Q: A histidine on a strand of Oceanithermus TsaE, a tRNA threonylcarbamoyladenosine biosynthesis protein, faces a 94-residue minibinder.

The target is: MIRLHDEDATARLARALARRLPPGAVVLLSGPMGAGKTTLVRHLAQALGFRGRVTSPTYTLMHTYPTPAGTLLHVDVYRLPDPRSLWDLGLEDAMAGARLTLIEWGRPQDFEADVLVELEPDGEARRARLEALRPELEPLLAEIAREAGPDGAPD

The starting binder is: SNEGTAEEFQAFADFVRAEVEANEGVDTPRTRELRKLFLLFEMALKQLRENIAALKEAKEEGSPVYIELARQNIALKISILSRAYKMLVPVLNQ

Predicted starting complex, target first:
């Protein structure tokens, strides 16, 4: 569990994820509306070097951000009755070309993903939990949590 | 042109919408598939139009970052629409 007491803490988590996750990693983002999923996407795009304004389309199928580090693929399945339909619409090809794929509202039963990031509101702050969906990634997530953690602790 | 391509997809969307509306309240495997695919098609088409407008604005401003952003997302939405079109045709012909 990582405390995200402000937006700088979310930015640190995004930088750790961008630095440590292998190319082609697929990350599921879960949490209630307003829990910070879109904010994390913005900071991940920025961490990969995207310099433009990030507008994450809520209710979109797929959206890309070209970055110097590679393409960030953003998927939002909130309005989809069957998110597996995206596979027939070219999701596999898009993921194969992406440096990193982020799926908002994605569930592990619907996608072959590497990491689940669960975001929860915590008063004026947020909490994040990182779960390895592939057991071999547990040490990597522990490194990410350490990199994101202590500098963001409140005094 | 991107605008011409969007107009062709819009004409197809209008045709599919008429079929969806003609089957409102009908719940069969065909009508469920039709509504599911049409929702995806409409979402992608709306975003294609937004990306085309964004490209025009980015070119007028001379903003290379936003030009590339819009171009990538136009190509992605056209690919999605083309795949959804191919899936919709057999359902319409049932």

How do they meet?

A: Binder helix 2 lies mainly against target loops, while helix 3 crosses that histidine, His63, and reaches target Leu89. All structures and outcomes here are computed, with nothing measured. Edited residues are the binder's, and their contact partners are the target's.

Q: On helix 3, Asn73 hydrogen-bonds to His63 and Thr64, and Lys77 to Met62's backbone. How do Asn73Phe and Lys77His affect recognition?

A: Predicted recognition suffers greatly, with no reliable pose. Losing those strand bonds is a plausible cause.

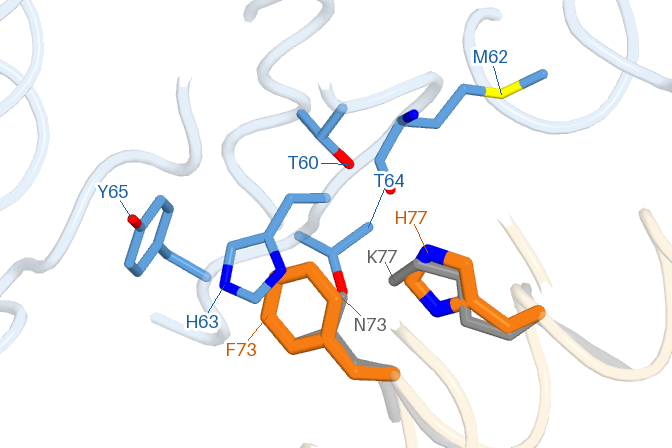
Asn73Phe and Lys77His overlaid on the earlier pose near target Met62, His63 and Thr64, with old side chains gray, new ones orange and target residues blue. Dashes in these pictures mark polar contacts in a single prediction; the description keeps to bonds found in a majority of the models.

Q: Should I prioritize Leu39Val with Lys77Arg? Leu39, on helix 2, touches Pro81.

A: No, predicted binding falls sharply. Placement becomes uncertain, so contacts cannot explain why these conservative edits cost so much.

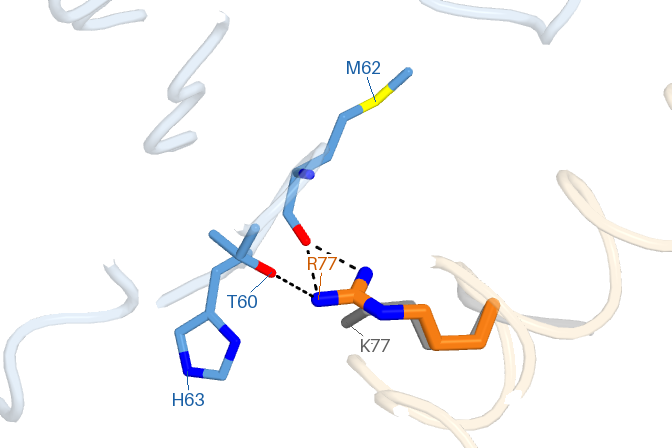
Lys77Arg near target Thr60, Met62 and His63.

Q: Lys46 and Asn51, on helix 2, lack steady contacts. Claim: Lys46Ala with Asn51Asp beats the running best. Agree?

A: Agree, modelled binding improves, and both carry forward. Asp51 grazes His63, and binder Lys77 gains a hydrogen bond to that histidine, which may help.

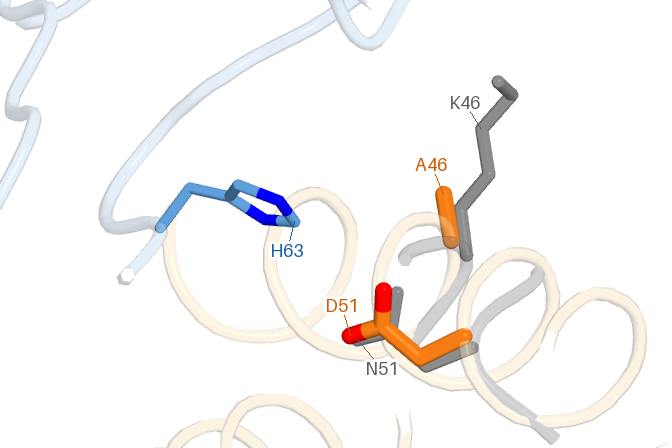
Asn51Asp and Lys46Ala with target His63.

Q: Lys36 salt-bridges Asp82, Glu68 touches Pro66, and Leu69 rests against Phe50, Tyr65 and Pro66. Are Lys36Arg, Glu68Leu and Leu69Arg bad news?

A: Yes, predicted binding suffers. Arg36 pairs with Asp88 instead, and Arg69 adds hydrogen bonds, but its charge may suit that aromatic patch poorly.

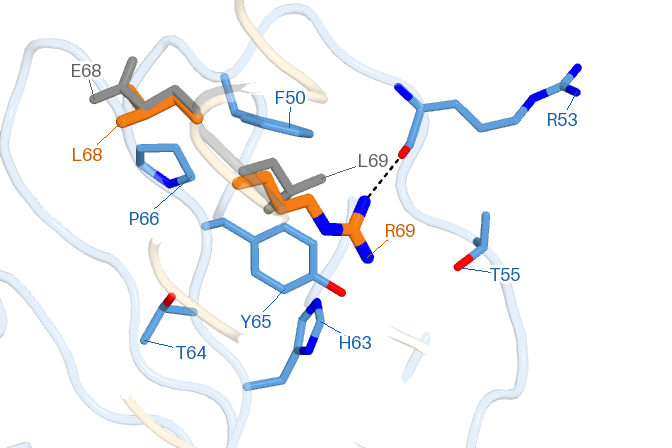
Leu69Arg and Glu68Leu near target Phe50, Tyr65 and Pro66.

Q: Gln72 hydrogen-bonds to Thr64 and touches Pro66. What do Leu69Tyr and Gln72Arg do to recognition?

A: It looks essentially the same in the predictions, so neither is kept. Tyr69 bonds to His63 and Arg72 trades Thr64 for Thr71, perhaps an even exchange overall.

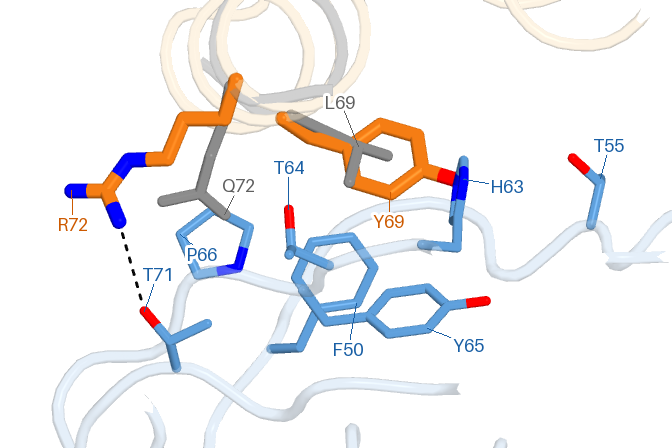
Leu69Tyr and Gln72Arg near target His63, Thr64 and Thr71.

Q: Val65 touches Phe50, while Arg83 lies against Leu89 and Gly90 and salt-bridges Asp93. Is a variant with Val65Leu, Glu68Phe and Arg83Phe worth prioritizing?

A: No, expected binding drops steeply, without a dependable pose. Removing the salt bridge may contribute.

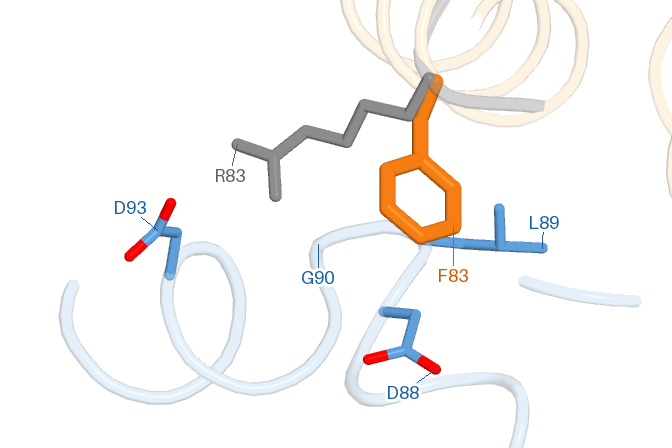
Arg83Phe overlaid on the earlier pose near target Leu89 and Asp93.

Q: Gln47, on helix 2, hydrogen-bonds to the backbones of Tyr59 and Leu61, while Tyr66, on helix 3, touches Gly52 and bonds to Arg53's backbone. Claim: Gln47Ala with Tyr66Asp beats the running best. Agree?

A: Agree, predicted binding rises, and both are kept. Ala47 and binder Ala46 touch Tyr59, Asp66 keeps the backbone bond, and binder Glu57 and Glu61 salt-bridge Arg53. Acidic surroundings plausibly suit that arginine.

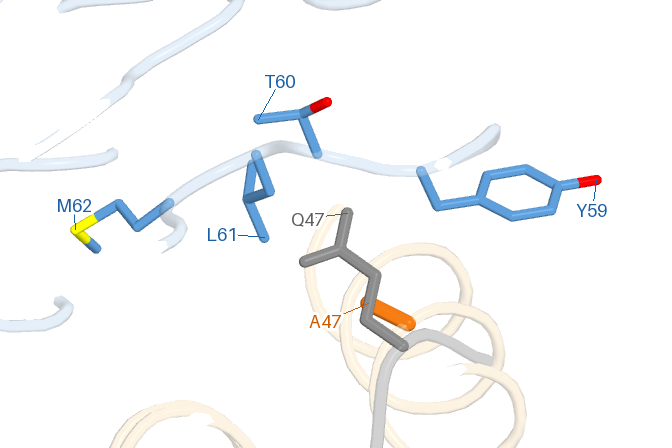
Gln47Ala near target Tyr59, Thr60 and Leu61.

Q: Asn73 bonds to His63 and Thr64, and Arg83 pairs with Asp93. Is Asn73Tyr with Arg83His bad news?

A: Yes, this variant is predicted to bind far worse and finds no clear placement. Probably neither ring reproduces the original polar contacts.

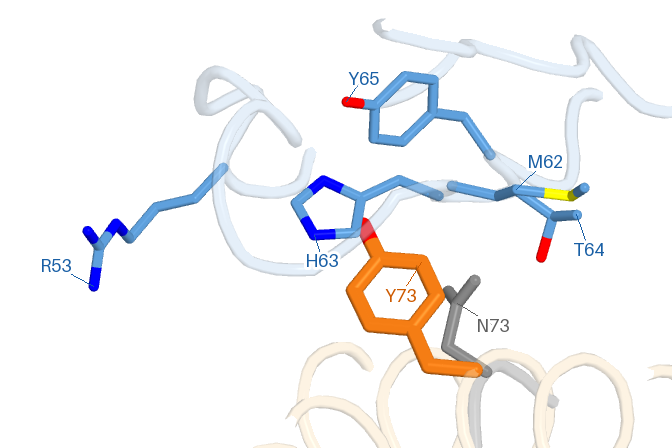
Asn73Tyr near target His63 and Thr64.

Q: Glu50 hydrogen-bonds to Thr58 and Tyr59's backbone, and Ala84 grazes Leu89. How do Glu50Tyr, Arg83Met and Ala84Met affect recognition?

A: Computed recognition suffers badly, leaving the pose unresolved. Lost polar contacts on both helices could be responsible.

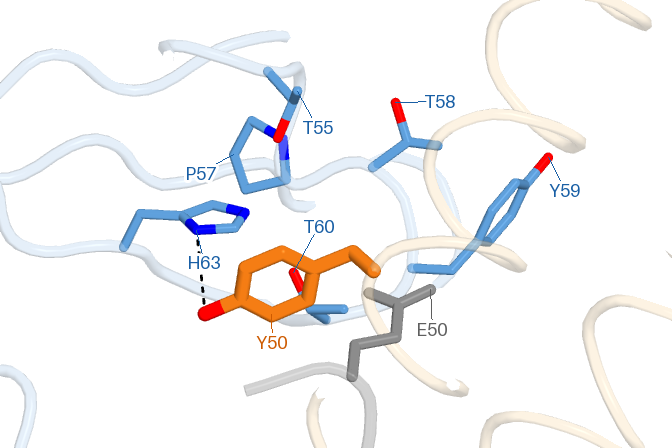
Glu50Tyr near target Pro57, Thr58 and Tyr59.

Q: Leu69 touches Phe50 and Tyr65, Gln72 meets Pro66, and Met87 meets Asp88. Should I prioritize Leu69Lys, Gln72Ser and Met87Val?

A: No, predicted binding falls. Lys69 bonds to Arg53's backbone and Ser72 to Thr64, but Val87 only brushes Leu89. Shorter reach there, or positive charge at 69 again, may outweigh the gains.

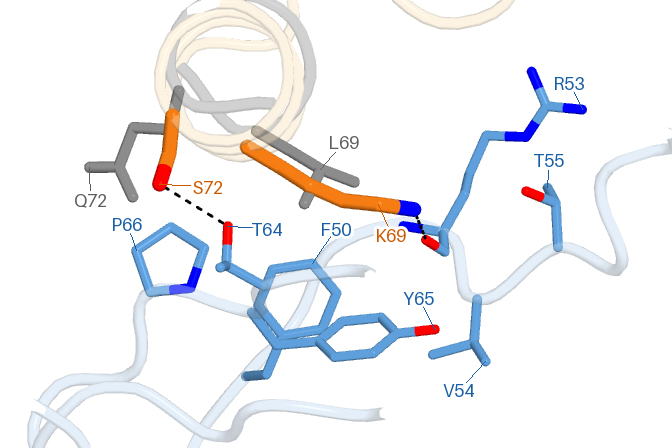
Leu69Lys and Gln72Ser near target Phe50, Arg53 and Thr64.

Q: Ala44 has only marginal contact with Leu61. Claim: Ala44Phe with Arg83Ser improves on the running best. Agree?

A: Disagree; modelled binding is far worse. Phe44 reaches Leu61, Met62 and Leu86, but Ser83 loses the Asp93 bridge and binder Ala46 and Ala47 leave Tyr59. Either loss could matter.

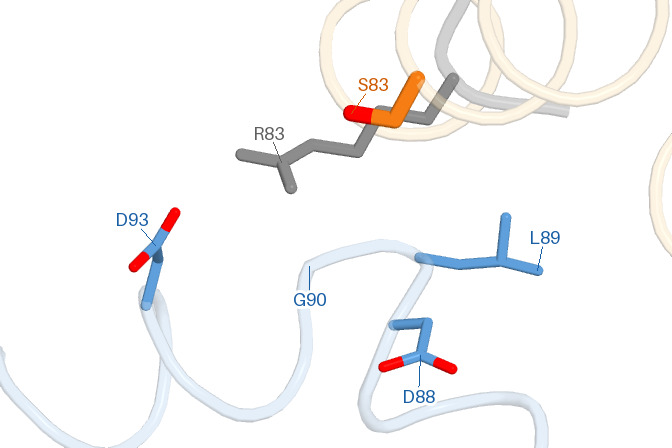
Arg83Ser near target Leu89 and Asp93.

Q: Glu33 has no steady partner, Gln72 touches Pro66, and Ala84 skims Leu89. Frankly, are Glu33Arg, Gln72Met and Ala84Leu bad news?

A: No, good news: predicted binding rises, and all carry forward. Arg33 remains unpartnered, Met72 keeps Pro66, and Leu84 settles against Leu89. Better hydrophobic cover is a possible reason, though no edit is isolated.

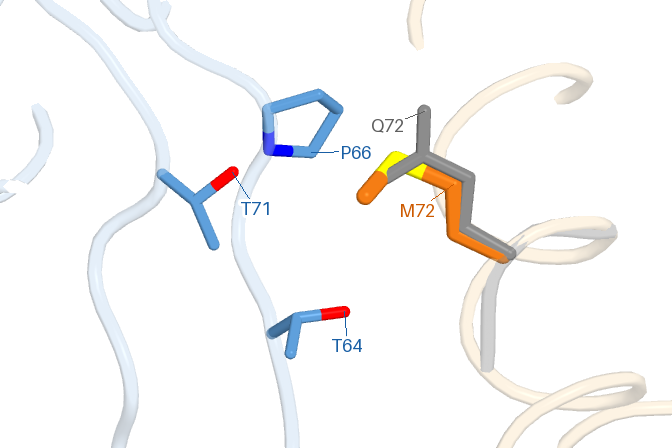
Gln72Met near target Thr64, Pro66 and Thr71.

Q: Phe15, on helix 1, makes no lasting target contact, while Leu69 meets Phe50, Tyr65 and Pro66. How does recognition respond to Phe15Leu and Leu69Ala?

A: Predicted recognition improves, and both join the running best. Ala69 retains Phe50 and Pro66 but loses Tyr65, so the contacts do not explain the gain.

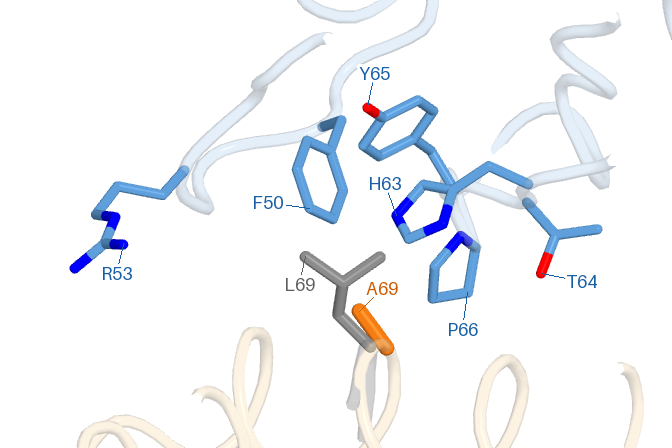
Leu69Ala near target Phe50, Tyr65 and Pro66.

Q: Glu50 now touches Pro57, and Asn73 still bonds to His63 and Thr64. Does Glu50Met with Asn73Tyr deserve priority?

A: No, expected binding falls heavily, and no convincing pose emerges. Tyrosine is probably too bulky for asparagine's place against the strand.

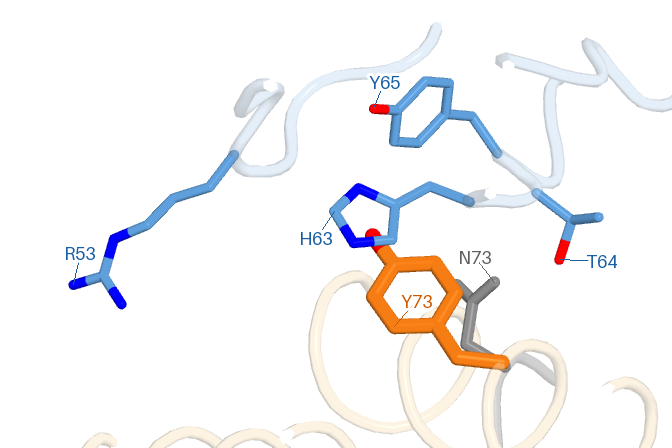
Asn73Tyr near target Arg53, His63 and Thr64.

Q: Leu40 touches Leu89, and Met72 touches Pro66. Claim: Leu40Gly, Met72Arg and Asn73His make a better binder. Agree?

A: Disagree; predicted binding is far weaker, with uncertain placement. Histidine may miss asparagine's bonding geometry, and glycine may loosen helix 2.

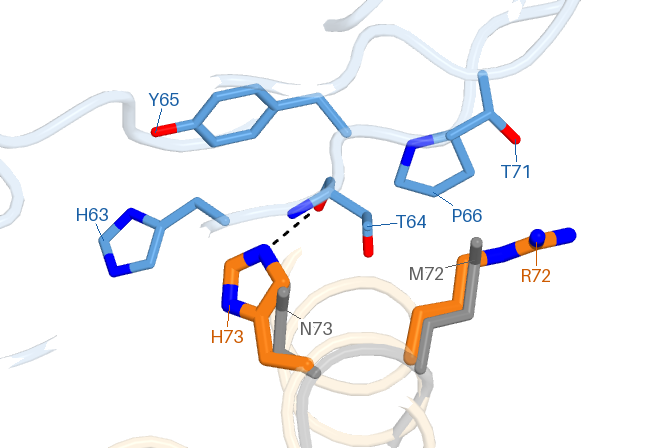
Asn73His and Met72Arg near target His63, Thr64 and Pro66.

Q: Leu76 rests on Met62, and Arg83 still pairs with Asp93. Is Leu76Met with Arg83Tyr bad news?

A: Yes, computed binding suffers. Met76 keeps Met62, while Tyr83 lies against Asp88 and Leu89 without the salt bridge, a likely cost.

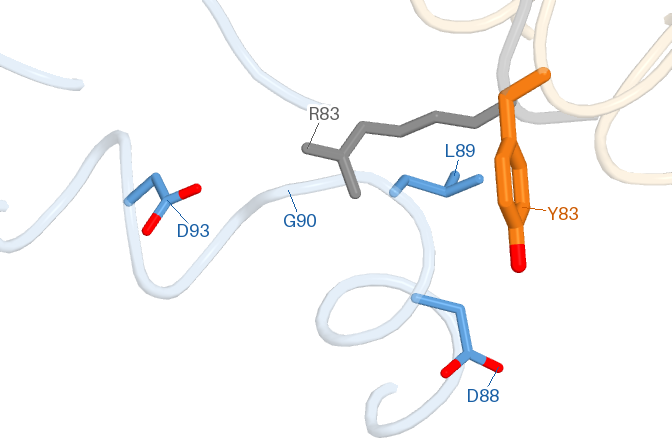
Arg83Tyr near target Asp88, Leu89 and Asp93.

Q: Asp66 bonds to Arg53's backbone, and Lys77 to His63 and Met62's backbone. What is the effect of Asp66Leu and Lys77Met on recognition?

A: Modelled recognition suffers. Leu66 touches only Gly52, and Met77 scarcely reaches Met62. Losing the hydrogen bonds probably explains it.

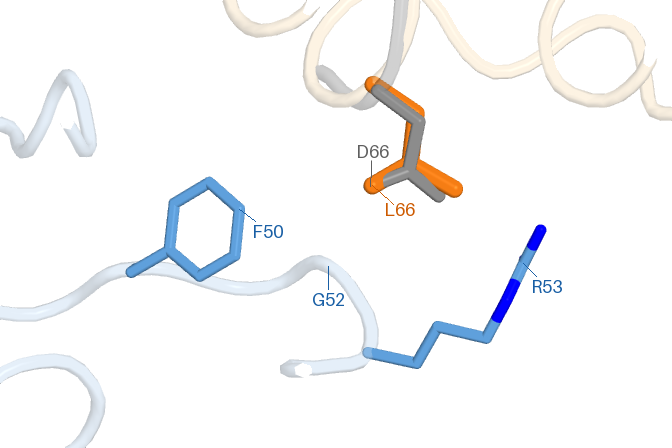
Asp66Leu near target Phe50, Gly52 and Arg53.

Q: Met43 nestles against Leu61, Arg79 and Leu80. Should I prioritize Met43Trp with Arg83Tyr?

A: No, predicted binding falls sharply. Trp43 adds Tyr59 and Thr60, but the Asp93 bridge and binder Lys77's bond to His63 disappear. Extra packing apparently fails to compensate.

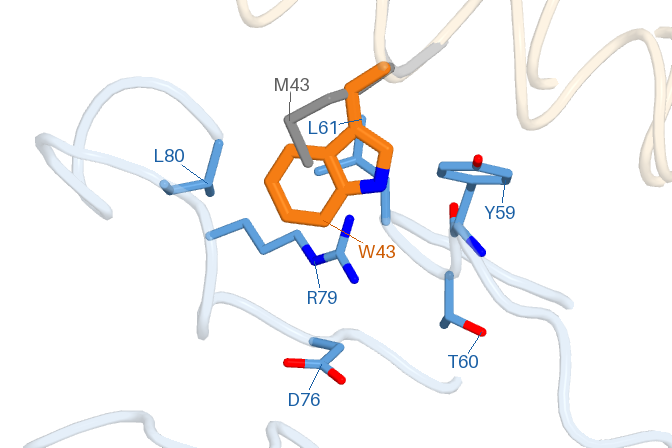
Met43Trp near target Tyr59, Leu61, Arg79 and Leu80.

Q: Which design is best overall?

A: The one combining Phe15Leu, Glu33Arg, Lys46Ala, Gln47Ala, Asn51Asp, Tyr66Asp, Leu69Ala, Gln72Met and Ala84Leu. It is predicted to bind far better than the start, with a confidently modelled interface.

Its sequence is: SNEGTAEEFQAFADLVRAEVEANEGVDTPRTRRLRKLFLLFEMALAALREDIAALKEAKEEGSPVDIEAARMNIALKISILSRLYKMLVPVLNQ

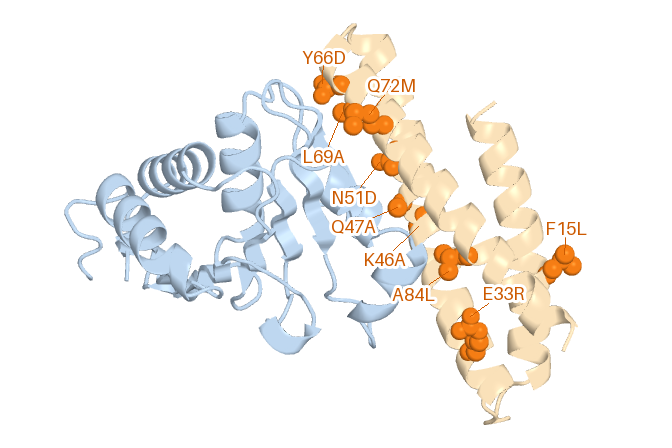
The final complex, with the target pale blue, the binder pale orange and side chains differing from the start as orange spheres.

Q: What does this target want from a binder?

A: The predictions favor polar anchors on helix 3: Asn73 for target His63 and Thr64, Lys77 for target Met62's backbone and His63, and Arg83 for target Asp93. Every variant replacing one fares worse, though always alongside other edits.

Around these, they favor hydrophobic side chains at binder positions 43, 72, 76, 80 and 84, covering target Leu61, Met62, Pro66 and Leu89. Alanines at 46 and 47 appear to suit target Tyr59, as does alanine at 69 beside target Phe50, while acidic residues at 57 and 66 complement target Arg53. The predictions argue against rings at binder 73, positive charge at 69, and trading the anchors' polar bonds for more packing.